The target is ribosome-binding factor A from Fretibacterium, a protein that helps the small ribosomal subunit mature. Its site combines helices, strands and loops, and faces a three-helix minibinder of 82 residues.

Target sequence: MGTFRMARINKQLQREISFLLAQRIKNDSVKSAIITGVDCSRDLERARVFFTSLVPEEREALLEELQSVKGPLRAMLGQVLRLRHIPSLEFAVDVSTDYGGHIDDILHRLGMDPKLPSDAGTEENYGEEDDDGNDA

Starting binder: SEEELSPEEREALEERIAKVKYRQAFDRFEENPKVDPKQAIAALYNIAANYSDDLDADEAKEMLQAYAKLYQRLEEKRKAAQ

A model of the two together, with the target as the first chain:
Amino acid sequence: MGTFRMARINKQLQREISFLLAQRIKNDSVKSAIITGVDCSRDLERARVFFTSLVPEEREALLEELQSVKGPLRAMLGQVLRLRHIPSLEFAVDVSTDYGGHIDDILHRLGMDPKLPSDAGTEENYGEEDDDGNDA
Amino acid sequence: SEEELSPEEREALEERIAKVKYRQAFDRFEENPKVDPKQAIAALYNIAANYSDDLDADEAKEMLQAYAKLYQRLEEKRKAAQ
């Protein structure tokens, strides 16, 4: 079974679920959910849907609201997706404070890696330079 | 009342949703000095990814620059709140 197929299904589920929660589900509380990932089983029987919220204290209540709309949400997914079977959904709070290396990679490319030297530090791979920061 | 959306209408609606949710999240994270910057950036990134089928290089670059600026502001607020 190709990993690209499952990754595509997971991404498609994530986008469709986010859209339906924002635009089609009548429960306003679920509009605050930010889906962070979907992990669908290879047999398409179950999908774990990870989420977070803007307010950490609301995450457990939001979990209950999301669980209450699983049925309507799955039915709507069946209308818009062309999968042979629509998985049952299980919502889980994303408790990771590190979304893997992706966010760290983004920050590193923008020069925000905390391992970088201070403004008086040395540069990588450039040999000796005037590395004493000027006193301004 | 919800009507069936054409692909173009769906894409335009998703773009508007992303902009609104991004602004709302950005403002809420910026107002709260105790927010974990990595979580805020991940949430903003996922808002964009959840409502966009396609990010070209220019949009991705602008999004990354906005995330970097938000990260710096949140870190400054966290340090000031200590």
């Amino acid at each position: 079974m190709g990993t690209f197929r499952m990754a595509r299904i997971n991404k498609q589920l994530q986008r469709e679920i986010s859209f339906l929660l924002a635009q089609r589900i009548k429960n306003d509380s679920v509009k605050s959910a930010i889906i962070t990932g979907v992990d669908c089983s290879r047999d398409l029987e179950r999908a774990r849907v990870f989420f977070t919220s803007l307010v950490p204290e609301e995450r457990e209540a939001l979990l209950e609201e999301l669980q209450s709309v699983k049925g309507p949400l799955r039915a709507m997914l069946g209308q818009v997706l062309r999968l042979r079977h629509i998985p049952s959904l299980e919502f889980a709070v994303d408790v990771s404070t590190d979304y893997g290396g992706h966010i760290d990679d983004i920050l590193h490319r923008l020069g925000m890696d905390p391992k970088l030297p201070s403004d008086a530090g040395t540069e990588e791979n450039y040999g000796e330079e005037d590395d004493d920061g000027n006193d301004a | 009342s919800e009507e069936e959306l054409s692909p173009e209408e769906r894409e335009a609606l998703e773009e508007r949703i992303a902009k609104v949710k991004y602004r709302q999240a950005f403002d809420r994270f910026e107002e709260n000095p105790k927010v974990d910057p990595k979580q805020a950036i991940a949430a903003l990134y996922n808002i964009a990814a959840n409502y966009s089928d396609d990010l070209d290089a220019d949009e991705a670059k602008e999004m990354l620059q906005a995330y970097a600026k938000l990260y710096q502001r949140l870190e400054e607020k966290r340090k000031a709140a200590q």

All structures and changes in binding described here are computed, and none is confirmed by measurement. Each mutant is built on and compared with the reference, the best design so far, which is initially the starting binder.

## Mutant 1

The binder substitutions are Arg10 to Ile, Ala25 to Ile and Asn46 to Gln. Arg10 forms a salt bridge with target Glu16 and rests on Phe19, while Ala25 contacts target Leu54 and Asn46 contacts target Thr36.

Predicted affinity falls, and the binder has no reliable placement. The lost charge or the added bulk could be responsible.

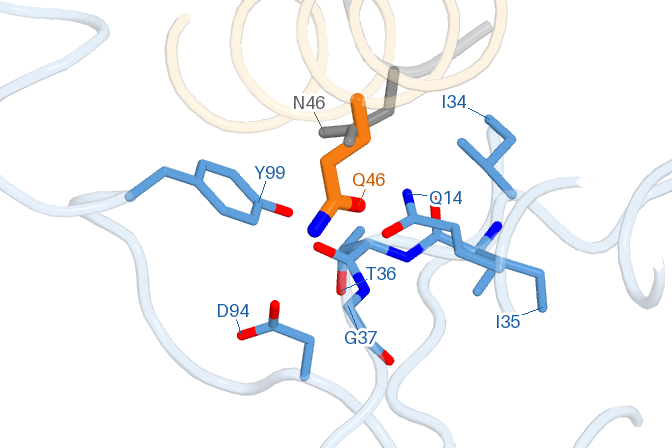
Asn46 to Gln near target Gln14, Thr36 and Tyr99, with the old side chain gray, the new one orange and target residues blue. Each close-up shows one of several predicted models, with close polar atoms joined by dashes; the text goes by what most predictions agree on, which may be fewer bonds.

## Mutant 2

Binder Ser52, a loop residue that grazes target Arg15, changes to Asp.

This is predicted to weaken binding, and the pose becomes uncertain. An acid near arginine looks attractive, and the contacts do not explain the loss.

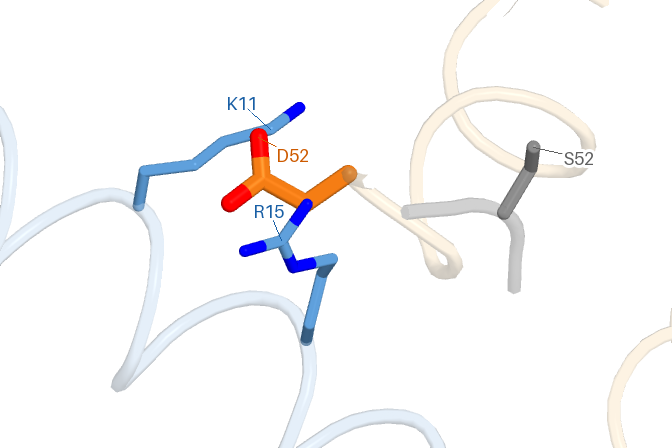
Ser52 to Asp beside target Lys11 and Arg15.

## Mutant 3

The binder changes Ala43 to Tyr, Ala68 to Leu and Tyr71 to Arg. Only Ala43 reaches the target, brushing Ile34.

The mutant is expected to be a weaker binder, with no dependable pose. The helix 3 substitutions might disturb the binder's own packing, but none is isolated.

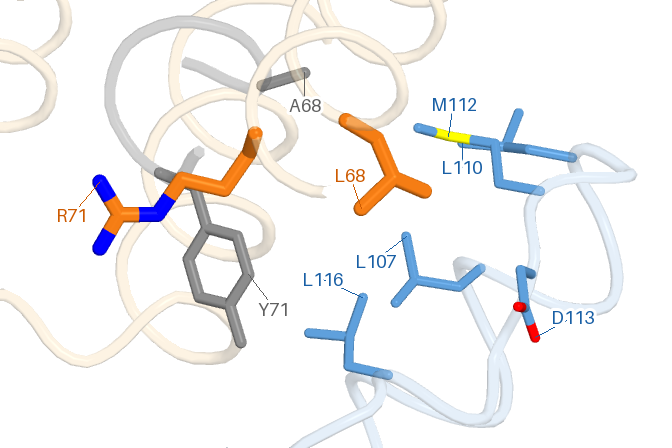
Ala68 to Leu and Tyr71 to Arg near target Leu107, Leu110 and Met112.

## Mutant 4

Here the binder takes Leu13 to Gln, Phe29 to Tyr and Leu64 to Gly. On the target, Leu13 meets Phe19, Phe29 meets Leu54, and Leu64 meets Ile106 and Leu110.

Predicted affinity is about unchanged, so the reference stays. The pose is different: Gln13 has no steady partner, Gly64 skims target Met112, and Tyr29 lies against target Ala22, hydrogen bonding to its backbone. The new arrangement may offset the lost hydrophobic contacts.

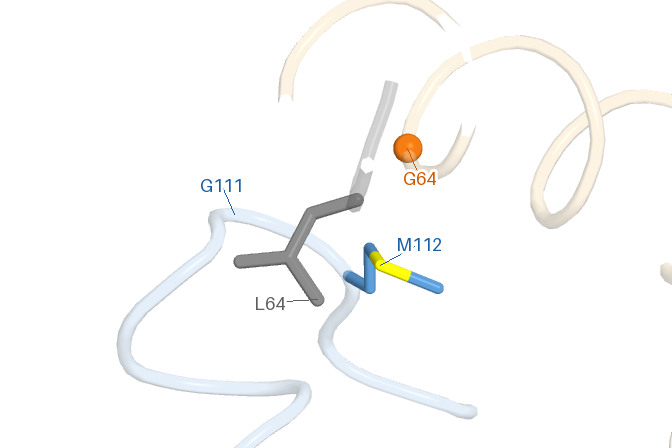
Leu64 to Gly beside target Gly111 and Met112.

## Mutant 5

The binder substitutions are Arg10 to Lys, Ala43 to Leu and Ser52 to Leu. Arg10 engages target Glu16 and Phe19, while Ala43 and Ser52 lightly touch target Ile34 and Arg15, respectively.

This mutant is predicted to bind more weakly and cannot be placed with confidence. Keeping the charge at position 10 does not rescue the combination.

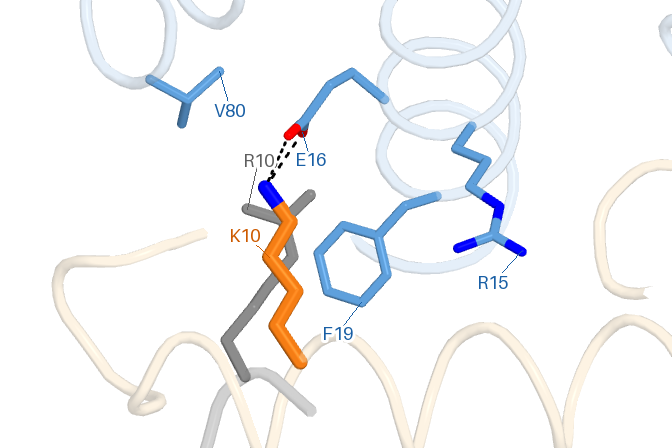
Arg10 to Lys near target Arg15, Glu16 and Phe19.

## Mutant 6

The binder changes Phe29 to Trp, Ala49 to Phe and Ala68 to Leu. Phe29 leans on target Leu54, and neither alanine has a steady target contact.

Predicted affinity falls and the binding mode is unresolved. All three side chains grow, so crowding is plausible.

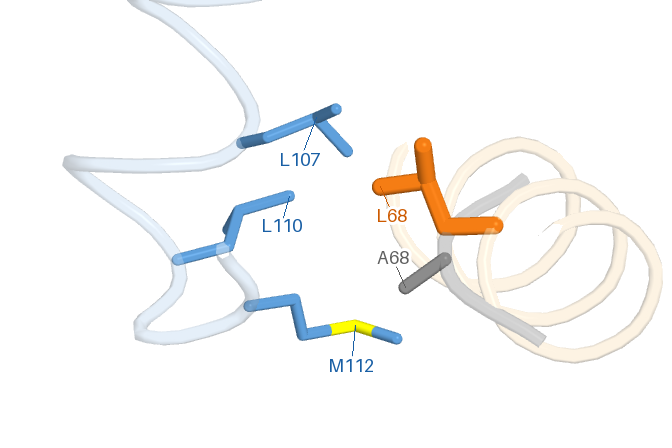
Ala68 to Leu near target Leu107, Leu110 and Met112.

## Mutant 7

This binder carries Glu2 to Pro, Ile47 to Val and Asp53 to Pro. Glu2 has no regular partner, Ile47 sits against target Ile34, and Asp53 forms a salt bridge with target Arg15.

The set is predicted to weaken binding, leaving no trustworthy pose. It shortens a hydrophobic side chain and removes an ion pair, and either could matter.

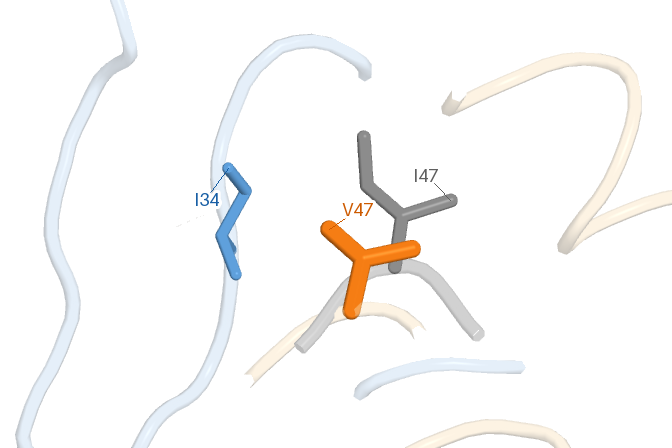
Ile47 to Val beside target Ile34.

## Mutant 8

Binder Leu13, which lies against target Phe19, changes to Val.

The result is expected to be a weaker binder, with an uncertain pose. Valine is shorter and less comfortable in a helix, which may explain it. Leucine is not indispensable, though, since mutant 4 accommodates Gln in a different pose.

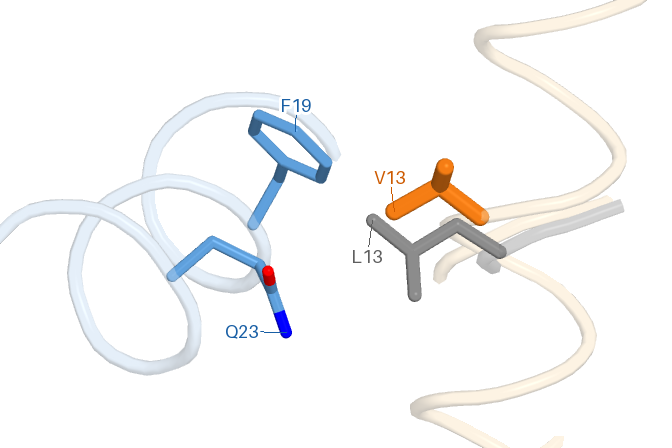
Leu13 to Val near target Phe19 and Gln23.

## Mutant 9

Binder Tyr51 changes to Phe. The tyrosine contacts target Ser18 and Ala22 and hydrogen bonds to the Ser18 backbone.

Predicted affinity rises, and this becomes the reference. Phe51 keeps both packing contacts without the hydrogen bond. The ring is probably what matters, and the hydroxyl may cost more to strip of water than its bond repays.

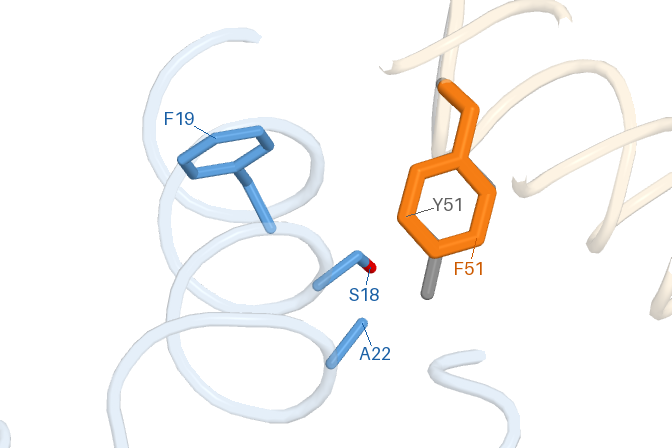
Tyr51 to Phe near target Ser18, Phe19 and Ala22.

## Mutant 10

The binder substitutions are Glu2 to Pro, Arg28 to Tyr and Tyr71 to Ile. Only Arg28 has steady target contacts, with Leu54 and Val55.

The mutant is predicted to bind far more tightly, and all three substitutions carry forward. In a shifted pose, Tyr28 keeps both contacts and hydrogen bonds to the Leu54 backbone, while Pro2 and Ile71 stay off the interface. An aromatic ring plausibly suits this hydrophobic loop better than a charge, though its share of the gain is unknown.

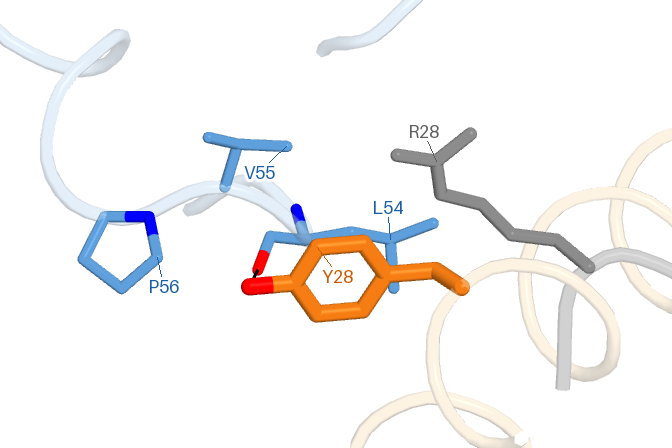
Arg28 to Tyr beside target Leu54, Val55 and Pro56.

## Mutant 11

The binder changes Arg10 to Leu, Leu13 to Phe and Glu14 to Asp. All three original residues contact target Phe19. Arg10 also pairs with target Glu16 despite nearby Arg15, Glu14 pairs with that arginine, and Leu13 reaches target Gln23.

Predicted affinity falls sharply, and no convincing pose emerges. Removing one salt bridge, shortening another's acid and adding bulk probably disrupts the fit around Phe19.

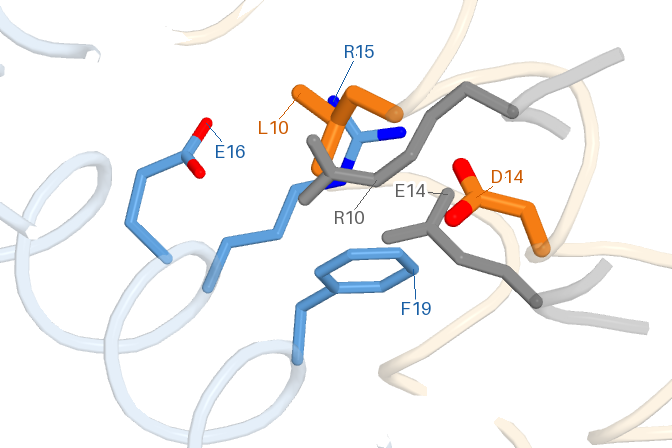
Arg10 to Leu and Glu14 to Asp near target Arg15, Glu16 and Phe19.

## Mutant 12

This binder carries Ser52 to Gly, Lys61 to His and Gln65 to Met. The Ser52 backbone now hydrogen bonds to target Arg15, while Lys61 rests on target Met112 and Gln65 grazes it.

The combination is predicted to weaken binding. The pose shifts, and Met65 and Ala68 reach target Leu110, but Gly52 and His61 only brush target Arg15 and Arg109, respectively. Losing the hydrogen bonds from positions 52 and 28 may outweigh the new packing.

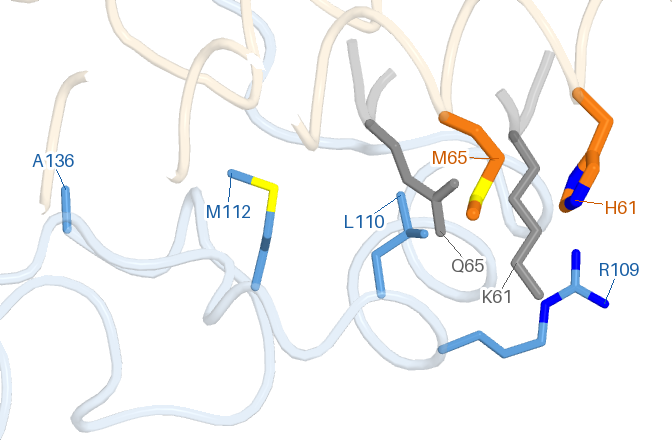
Gln65 to Met and Lys61 to His near target Arg109, Leu110 and Met112.

## Mutant 13

The binder takes Gln39 to His, Ala57 to Glu and Lys61 to Met. On the target, Gln39 skims Arg59 and Tyr99, Ala57 skims Leu110, and Lys61 contacts Met112.

This is expected to be a stronger binder and becomes the reference. His39 meets target Thr52 and hydrogen bonds to Tyr99 and the Ser53 backbone. Met61 lies against target Ile106, Arg109 and Leu110, while Glu57 only grazes His102. As the pose shifts, binder Ile41 gains target Ile106 and Leu107, and Tyr28 loses its hydrogen bond. The new polar bonds and hydrophobic packing may both contribute.

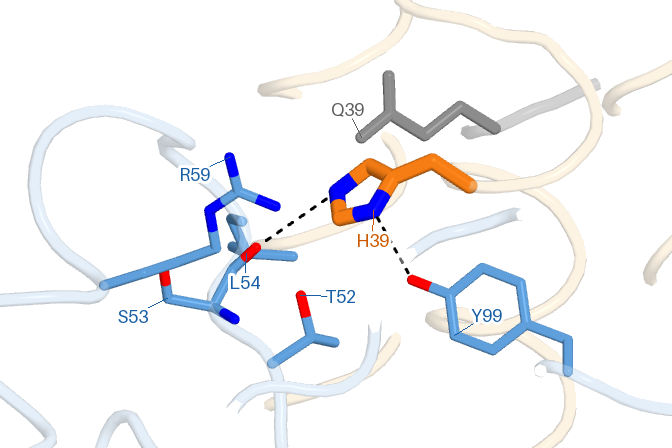
Gln39 to His near target Thr52, Ser53 and Tyr99.

## Mutant 14

Binder Ala43, in light contact with target Ile34 and Leu54, changes to Tyr.

Predicted affinity holds about level, and the reference stays. Tyr43 covers target Ile34, Ser53 and Leu54 and hydrogen bonds to the Ser32 backbone. However, binder Lys38 loses target Tyr99 and Ala68 loses target Leu110, so gains and losses may cancel.

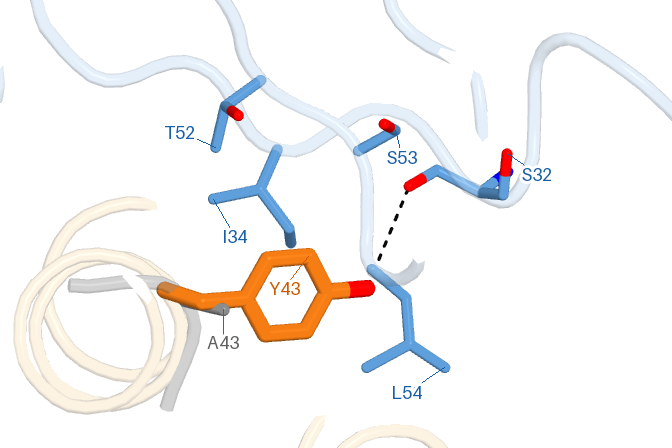
Ala43 to Tyr near target Ser32, Ile34, Ser53 and Leu54.

## Mutant 15

Binder Ala25, which sits against target Leu54, changes to Gln.

The mutant is predicted to bind far more weakly, with no credible placement. The gap probably fits only a small side chain, which would also agree with the Ile in mutant 1.

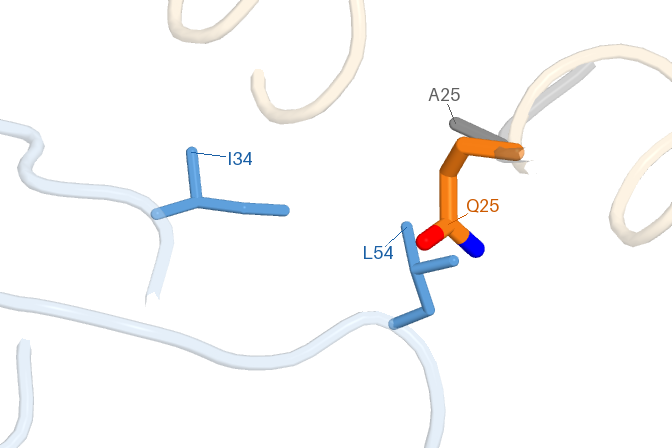
Ala25 to Gln near target Ile34 and Leu54.

## Mutant 16

The binder substitutions are Gln24 to Glu, Ala43 to Tyr and Asp53 to Pro. Gln24 brushes target Leu54, Ala43 brushes it and Ile34, and Asp53 pairs with target Arg15.

Predicted affinity is essentially the same, so nothing is adopted. Glu24 stays peripheral, Tyr43 again covers target Ile34, Ser53 and Leu54, and Pro53 only grazes Arg15. The salt bridge seems expendable here, perhaps offset by the tyrosine's packing.

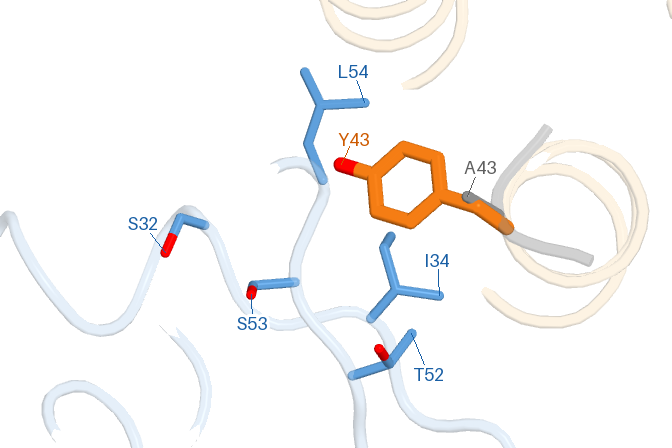
Ala43 to Tyr beside target Ile34, Ser53 and Leu54.

## Mutant 17

The binder changes Tyr45 to Val, Asn46 to Val and Asp53 to Trp. Tyr45 hydrogen bonds to target His102 and contacts Ile103 and Ile106. Asn46 hydrogen bonds to target Gln14 and contacts Thr36, while Asp53 pairs with target Arg15.

This is predicted to weaken binding greatly. Val45 keeps the two isoleucines and Val46 meets target Ile34, Thr36 and Tyr99, but Trp53 finds no steady partner. Both hydrogen bonds and the salt bridge vanish, and hydrophobic contact apparently cannot replace them all.

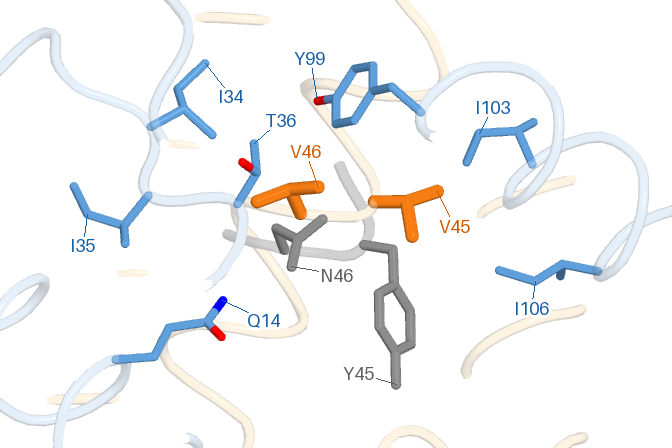
Asn46 to Val and Tyr45 to Val near target Gln14, Thr36, Ile103 and Ile106.

## What the target wants

The best design is mutant 13, predicted to bind far more tightly than the starting binder. It carries Glu2 to Pro, Arg28 to Tyr, Gln39 to His, Tyr51 to Phe, Ala57 to Glu, Lys61 to Met and Tyr71 to Ile.

Final binder: SPEELSPEEREALEERIAKVKYRQAFDYFEENPKVDPKHAIAALYNIAANFSDDLDEDEAMEMLQAYAKLIQRLEEKRKAAQ

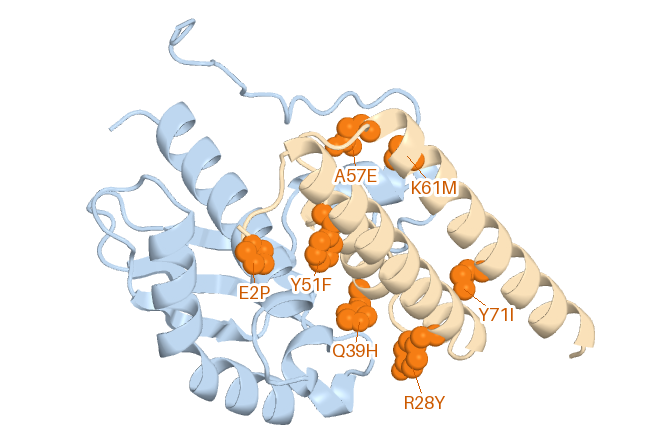
The final complex, with the target pale blue, the binder pale orange and side chains that differ from the start as orange spheres.

The predictions favor covering three hydrophobic patches. Target Phe19 and Ala22 take binder Leu13, Ile17 and Phe51, with Arg10 and Glu14 pairing with the neighboring charges. Target Leu54 takes a small Ala25 beside aromatic Tyr28 and Phe29. The target stretch from Ile103 to Met112 takes Ile41, Tyr45, Met61 and Leu64.

Between these patches, the modelled interface relies on hydrogen bonds from binder His39, Tyr45, Asn46 and Asn50, although Asn50 is never varied. Single substitutions give the clearest guidance: the predictions favor Phe over Tyr at 51 and argue against Val at 13, Gln at 25 and Asp at 52. They also caution against removing several polar contacts together, or assuming that extra contacts, like those of Tyr43, improve binding.